Target, a DUF3806 domain-containing protein from Alteromonadaceae: MTPKELEELMSDCAENAVKTAKDEFDVTLDFSKQSIANVDDLLLSFIDKYHDQALENEAVFTLCNIFGAYTGETMRRFVDNSQWIYDQSNPNAPYVLLGVGENTYAFAGICYERLVNNSETSVQEYFTKALANHQ

Starting nanobody: EVQLVESGGGLVQAGGFLRLSCELRGSIFSLFDFAWFRQAPGKEREFVAGMRTRKTYAEFVKGRFTISRDNAKSTVYLQMSSLKPEDTAIYFCARLDLFRPITSPDSKDYWGRGTQVTVSS

Structure prediction before any mutation:
């Protein structure tokens, strides 16, 4: 996958998160810093609504990647010199990182931790700390 | 269990119309993108229409088919009009894998069993 293709894919994933939030829970995501608190709430709302019925492995993977993409694309609006990085070191579990300067951020991974740790992990806290490194 | 269930196929005269439906069960429909492919006897499976951020159509469609989705019904549709005998094929619905192009069939996509469309001359 070329860097250009990855950038387009991540933009599409972020837009999918926006559409999904509106369709499932009537929540508007506007790429503001404040909207990242809504990501925390949306992730728990998916668990509450779907439980074991429809929250199968590909749904969890997709959920984490679209909201991770949304969170990363939101950060990109407030920092310079960022790019998505596609990590295929484990071909069974490829993932993306946002590179900003010398740092990388695993927004999809934080979304996954929030889903499995039942609200003990905060995407907003991770985002706030990540952004502070570049202010 | 995750299932893709296609319906709406059948026998139709040339110039006619059909609406194919594909329902996703056992997963969260709104999270995914979908495409229709078709396979005629003795031919490779080929892209017909897909729906990611934007709708995409194969060249041979030439405005005759429309892909759409209804998230409330967990269903993607292919509205087919001005059908030709050349459109005779098994039509497959696919739930697309996140990290691949929409227009190529791939084993990582999740596939329905297909629905037969037969267009008589």
């Amino acid at each position: 996958m070329t860097p250009k293709e990855l950038e387009e894919l991540m933009s599409d994933c972020a837009e999918n998160a926006v559409k999904t939030a509106k369709d499932e829970f009537d929540v508007t995501l506007d790429f503001s810093k404040q909207s990242i608190a809504n990501v925390d709430d949306l992730l728990l709302s998916f668990i509450d609504k779907y439980h074991d019925q429809a929250l199968e492995n590909e749904a969890v993977f997709t959920l984490c990647n679209i909201f991770g993409a949304y969170t990363g694309e939101t950060m990109r609006r407030f920092v310079d010199n960022s790019q998505w990085i596609y990590d295929q070191s484990n071909p069974n579990a490829p993932y993306v990182l946002l590179g900003v300067g010398e740092n990388t951020y695993a927004f999809a991974g934080i979304c996954y931790e929030r889903l499995v740790n039942n609200s003990e992990t905060s995407v907003q806290e991770y985002f706030t700390k990540a952004l502070a490194n570049h202010q | 269990e995750v299932q893709l269930v296609e319906s709406g196929g059948g026998l139709v005269q040339a110039g006619g119309f059909l609406r194919l439906s594909c329902e996703l069960r056992g997963s969260i429909f709104s999270l995914f993108d979908f495409a229709w492919f078709r396979q005629a006897p003795g031919k490779e499976r080929e892209f017909v229409a897909g729906m990611r951020t934007r709708k995409t159509y194969a060249e041979f469609v030439k405005g005759r088919f429309t892909i759409s989705r209804d998230n409330a019904k967990s269903t993607v549709y292919l509205q087919m009009s001005s059908l030709k005998p050349e459109d005779t094929a098994i039509y497959f619905c696919a739930r697309l894998d996140l990290f691949r192009p929409i227009t190529s069939p791939d084993s990582k996509d999740y596939w329905g069993r297909g629905t037969q469309v037969t267009v008589s001359s």

The site is mostly helical, with acidic residues such as the target's Asp12, Asp23, Glu24, Glu56 and Glu58 alongside nonpolar ones such as Phe46, Phe61 and Leu63. Numbering is sequential along each chain, with no antibody scheme. All structures and outcomes here are computed, not measured. Each candidate modifies the incumbent, the best design so far.

## Candidate 1: CDR1

With isoleucine in place of Leu31, predicted recognition of the target improves over the starting design. Ile31 keeps the backbone hydrogen bond to target Asn16 and the contacts with Phe46, Ala59 and Leu63, while adding Thr20, Thr62 and Ile66. Its earlier branching probably fits between these helical residues better. This becomes the incumbent.

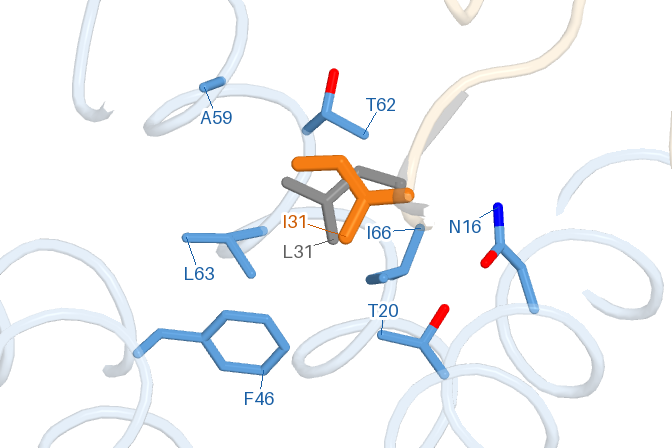
Isoleucine (orange) in place of Leu31 (gray), with target residues including Asn16, Thr62 and Ile66 in blue. Each close-up shows one of several predicted models, with close polar atoms joined by dashes; the text counts only contacts that most of the models share.

## Candidate 2: CDR1

Here is the call for tryptophan in place of Ser27: predicted binding is sharply down. The ring touches target Glu56 but loses serine's hydrogen bond to it. Binder Ile28 also loses target Ala54 and Ala59, suggesting that the bulk displaces the loop.

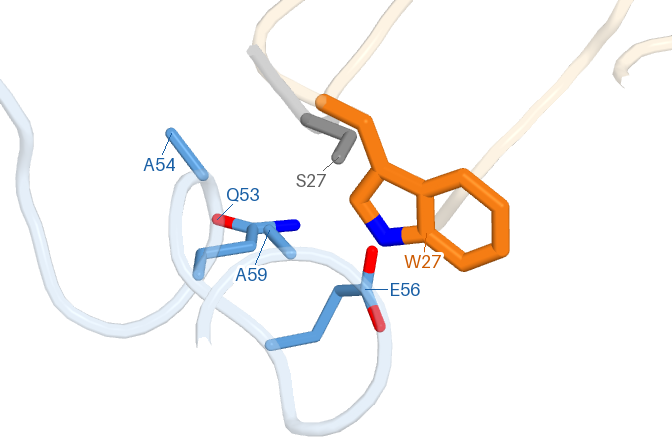
Tryptophan in place of Ser27, with target Ala54, Glu56 and Ala59.

## Candidate 3: CDR1

Lysines in place of Ser30 and Phe32 seem, from the prediction, very unfavorable to binding. No reliable bound arrangement emerges. In the incumbent, Ser30 hydrogen-bonds to target Glu24, and Phe32 rests against Glu58, Ala59 and Thr62. Losing that ring may hurt, but the two effects cannot be separated.

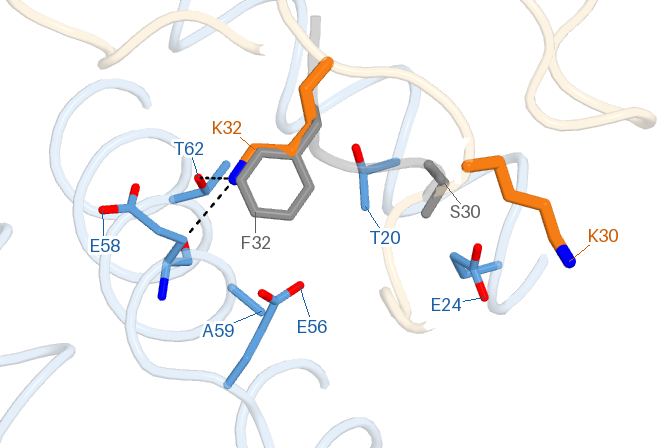
Lysines in place of Ser30 and Phe32, with target Glu24, Glu58 and Thr62.

## Candidate 4: CDR1

Threonine in place of Ile31, with tryptophan in place of Phe32, is expected to weaken the complex greatly. The binder cannot be placed with confidence. Threonine offers less nonpolar surface to target Leu63 and Ile66, while tryptophan may crowd Thr62, so either could be responsible.

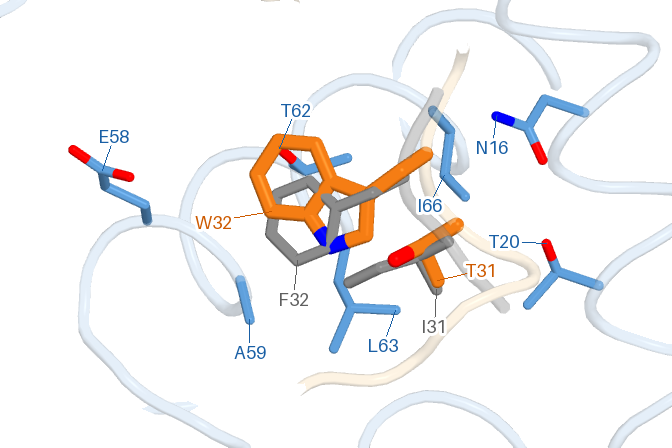
Threonine in place of Ile31 and tryptophan in place of Phe32, with target Thr62, Leu63 and Ile66.

## Candidate 5: CDR1 and CDR2

The variant with leucine in place of Ile28 and tyrosine in place of Thr53 is predicted to perform far worse than the incumbent. Leu28 holds target Phe46 and Tyr50 but loses Ala54 and Ala59. Tyr53 touches target Asp12 and Glu15 without threonine's hydrogen bond to Asp12. Both losses could matter.

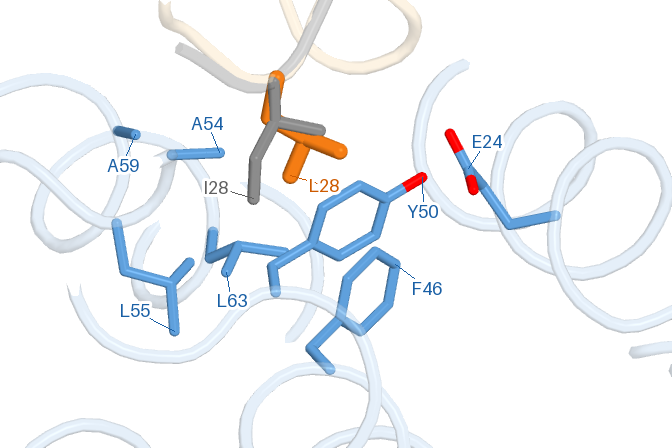
Leucine in place of Ile28, with target Phe46, Tyr50, Ala54 and Ala59.

## Candidate 6: CDR1 and CDR3

With asparagine in place of Ile31 and histidine in place of Arg95, modelled recognition is much poorer. The docking is too uncertain to read. Asparagine brings an amide to a largely nonpolar patch, and the shorter, mostly neutral histidine is unlikely to reproduce arginine's salt bridge to target Glu56.

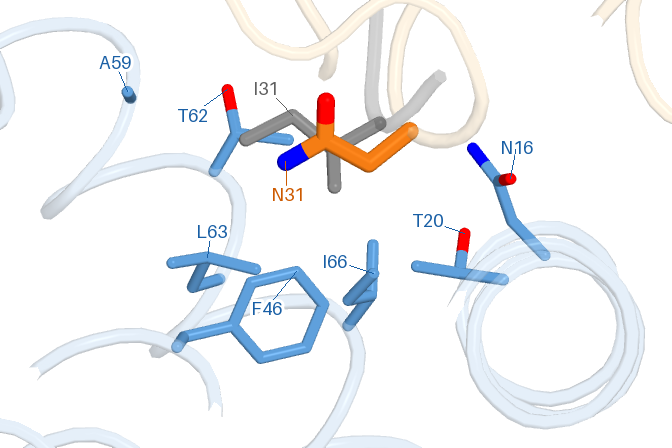
Asparagine in place of Ile31, with target Phe46, Leu63 and Ile66.

## Candidate 7: CDR1 and CDR3

For arginine in place of Ser30 and alanine in place of Asp97, the computed call is that binding is up. Arg30 trades a hydrogen bond to target Glu24 for a salt bridge to Asp23, and lies along Lys19, Thr20 and Glu24. Asp97 has no stable contact in the incumbent. Ala97 only grazes target Glu58, which binder Arg95 now touches too. Adding a positive charge and removing a negative one both plausibly suit this acidic surface. The pair carries forward.

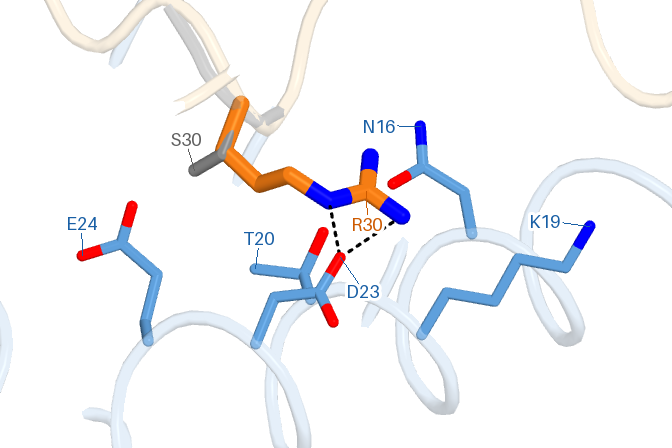
Arginine in place of Ser30, with target Lys19, Thr20, Asp23 and Glu24.

## Candidate 8: CDR1 and CDR2

Histidine in place of Arg30, with asparagine in place of Arg52, appears highly unfavorable to predicted binding. His30 hydrogen-bonds to target Glu24 but lacks the Asp23 salt bridge. Arg52 only brushes target Leu9 and Asp12, and Asn52 makes no lasting contact. Binder Arg54 gains a salt bridge to Asp12, but that apparently cannot offset removing two positive charges and loosening binder Ile28.

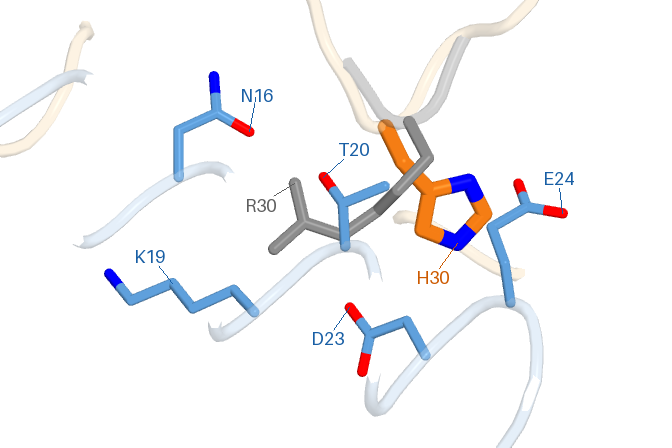
Histidine in place of Arg30, with target Asp23 and Glu24.

## Candidate 9: CDR3

Aspartate in place of Leu98, with asparagine in place of Phe99, is expected to weaken the complex. Asp98 hydrogen-bonds to target Thr62 and Asn65, and Asn99 forms backbone-mediated bonds with Tyr86 and Pro94. However, both positions lose target Phe61, and position 99 loses Leu9. The new polar contacts probably do not repay the lost hydrophobic burial.

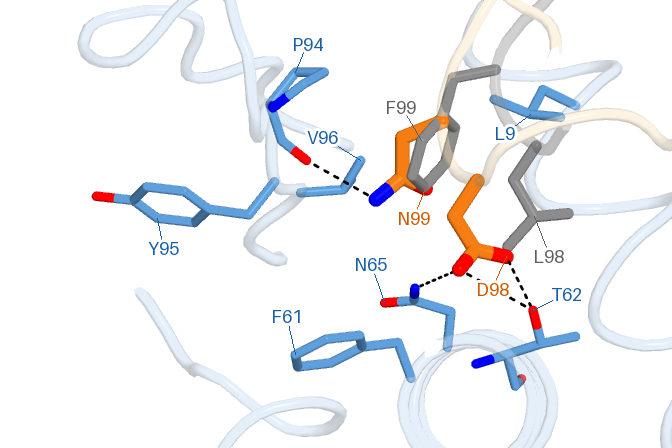
Aspartate in place of Leu98 and asparagine in place of Phe99, with target Phe61, Thr62, Asn65 and Pro94.

## Candidate 10: CDR1 and CDR3

The variant with arginine in place of Ser27 and methionine in place of Phe99 fares far worse in the prediction. Despite its charge, Arg27 leaves target Glu56 and touches Ala54 instead. Met99 retains most of phenylalanine's neighbors, exchanging target Tyr86 for Met10. The lost hydrogen bond and the lost ring are both suspects.

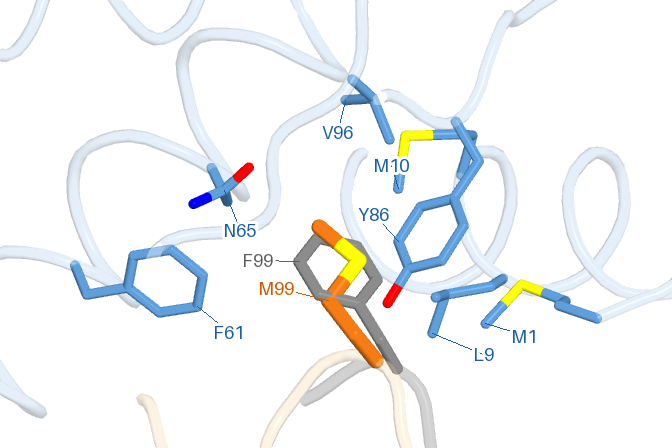
Methionine in place of Phe99, with target Met10, Phe61 and Tyr86.

## Candidate 11: CDR1 and CDR2

With serine in place of Asp33 and lysine in place of Arg54, predicted recognition improves. Position 33 loses a glancing contact with target Asn16, and position 54 gains one with Asp12, which explains little. The benefit may be indirect: another negative charge is gone, and binder Thr53 gains a backbone hydrogen bond to Asp12 and contact with Asn16. Both edits join the incumbent.

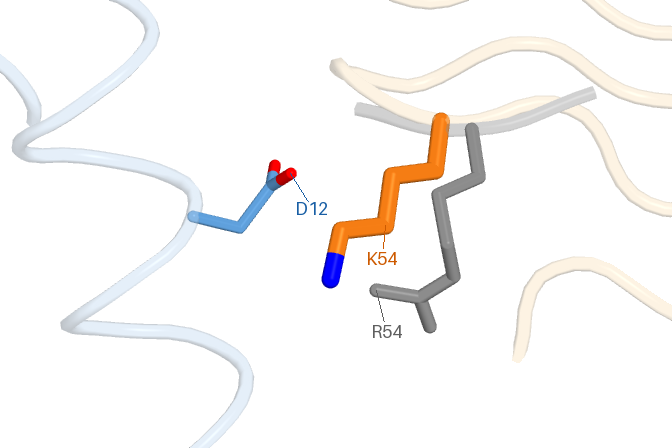
Lysine in place of Arg54, with target Asp12.

## Candidate 12: CDR1

The call for phenylalanine in place of Ile31 and asparagine in place of Phe32 is that modelled binding falls steeply. Phe31 reaches target Phe46 and Tyr50 but loses Ile66 and the backbone bond to Asn16. Asn32 keeps none of the old ring's contacts. Shifting the aromatic group along by one position seems to spoil the loop's fit.

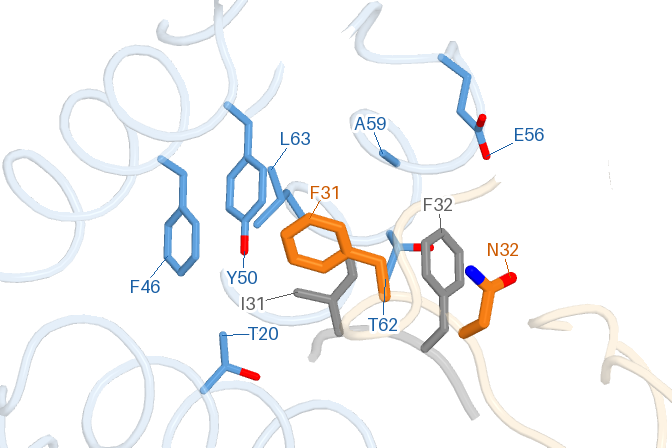
Phenylalanine in place of Ile31 and asparagine in place of Phe32, with target Phe46, Tyr50 and Thr62.

## Candidate 13: CDR1 and CDR3

Leucine in place of Ile31, with phenylalanine in place of Arg95, looks strongly unfavorable to computed binding. Leu31 loses target Ile66, and Phe95 gives up both the Glu56 salt bridge and the Glu58 contact. Candidate 1 already favors isoleucine over leucine, and the missing charge probably adds to the cost.

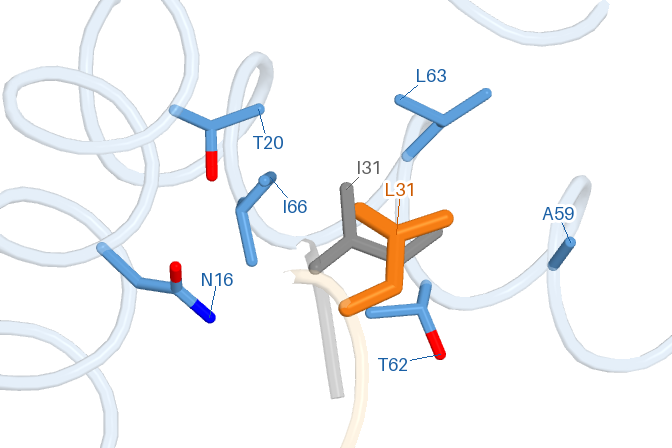
Leucine in place of Ile31, with target Thr62, Leu63 and Ile66.

## Candidate 14: CDR3

Alanine in place of Phe99 is expected to weaken the complex substantially. The ring sits among target Leu9, Phe61, Asn65, Tyr86 and Val96, whereas alanine merely skims Met1, Leu9 and Tyr86. This single edit isolates position 99 and suggests that filling the pocket matters greatly.

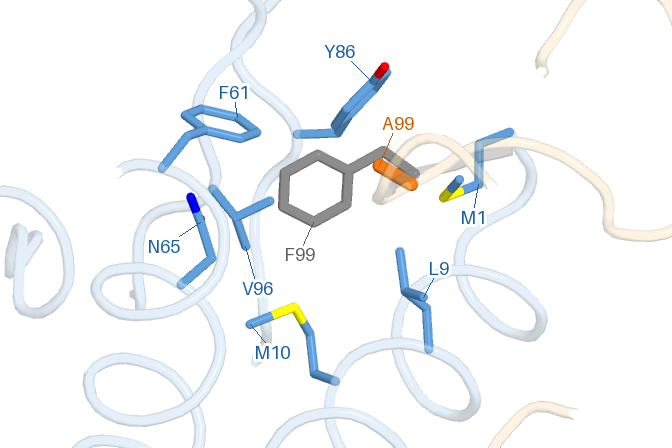
Alanine in place of Phe99, with target Leu9, Phe61, Tyr86 and Val96.

## Candidate 15: CDR3

The variant with lysine in place of Arg95 is predicted to perform about on par with the incumbent. The salt bridge moves from target Glu56 to Glu58, so a long cation seems able to use either partner. Arginine stays.

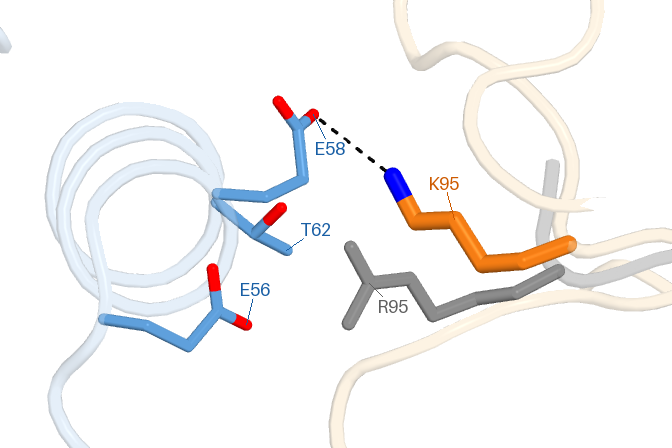
Lysine in place of Arg95, with target Glu56 and Glu58.

## Candidate 16: CDR2 and CDR3

With valine in place of Thr53 and isoleucine in place of Ala97, predicted recognition is poorer. Valine resembles threonine in shape but lacks the hydroxyl, and both hydrogen bonds to target Asp12 disappear. Ile97, like alanine, only brushes target Glu58. The contacts point toward position 53, though neither edit is tested alone.

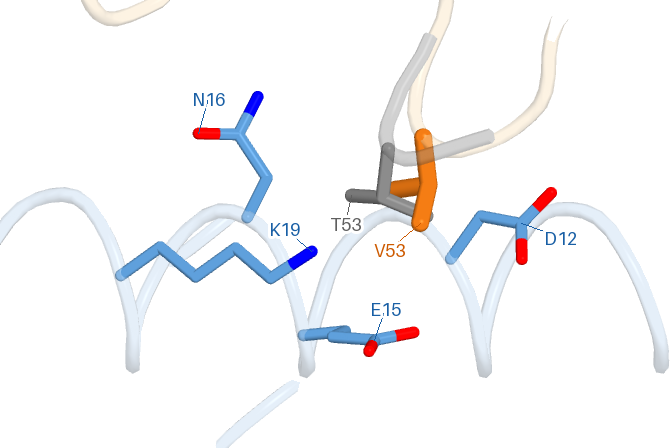
Valine in place of Thr53, with target Asp12, Glu15 and Asn16.

## What the target wants

The best design is candidate 11, which carries Arg30, Ile31, Ser33, Lys54 and Ala97. It is predicted to bind far better than the start, with a confidently modelled interface.

Final sequence: EVQLVESGGGLVQAGGFLRLSCELRGSIFRIFSFAWFRQAPGKEREFVAGMRTKKTYAEFVKGRFTISRDNAKSTVYLQMSSLKPEDTAIYFCARLALFRPITSPDSKDYWGRGTQVTVSS

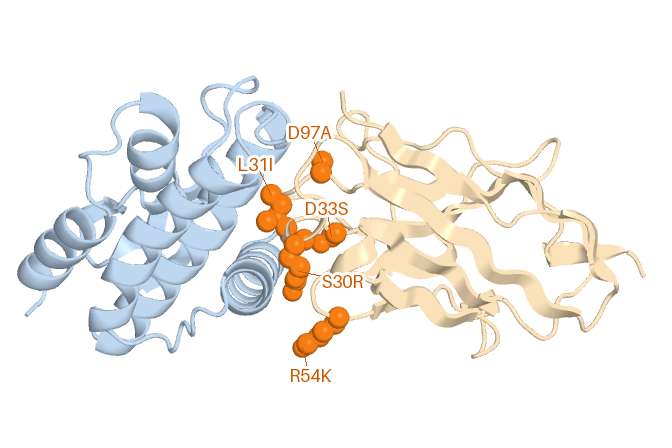
The final complex, with the target pale blue, the binder pale orange and side chains that differ from the start as orange spheres.

The predictions favor two hydrophobic anchors on the binder. In CDR1, Ile28, Ile31 and Phe32 cover the patch around target Phe46, Ala59 and Leu63. In CDR3, Leu98 and Phe99 sit against target Phe61 and its neighbors.

Around these anchors, they favor partners for the target's acids: binder Ser27 for Glu56, Thr53 for Asp12, Arg30 for Asp23, and arginine or lysine at 95 for Glu56 or Glu58. The better designs also drop the binder's aspartates at 33 and 97.

Single edits support Ser27, Ile31 and Phe99 most directly, while the other preferences rest largely on paired edits and contacts. The models argue against bulk at 27, a small side chain at 99, polar replacements in either anchor, and losing the hydroxyl at 53 or the charge at 95.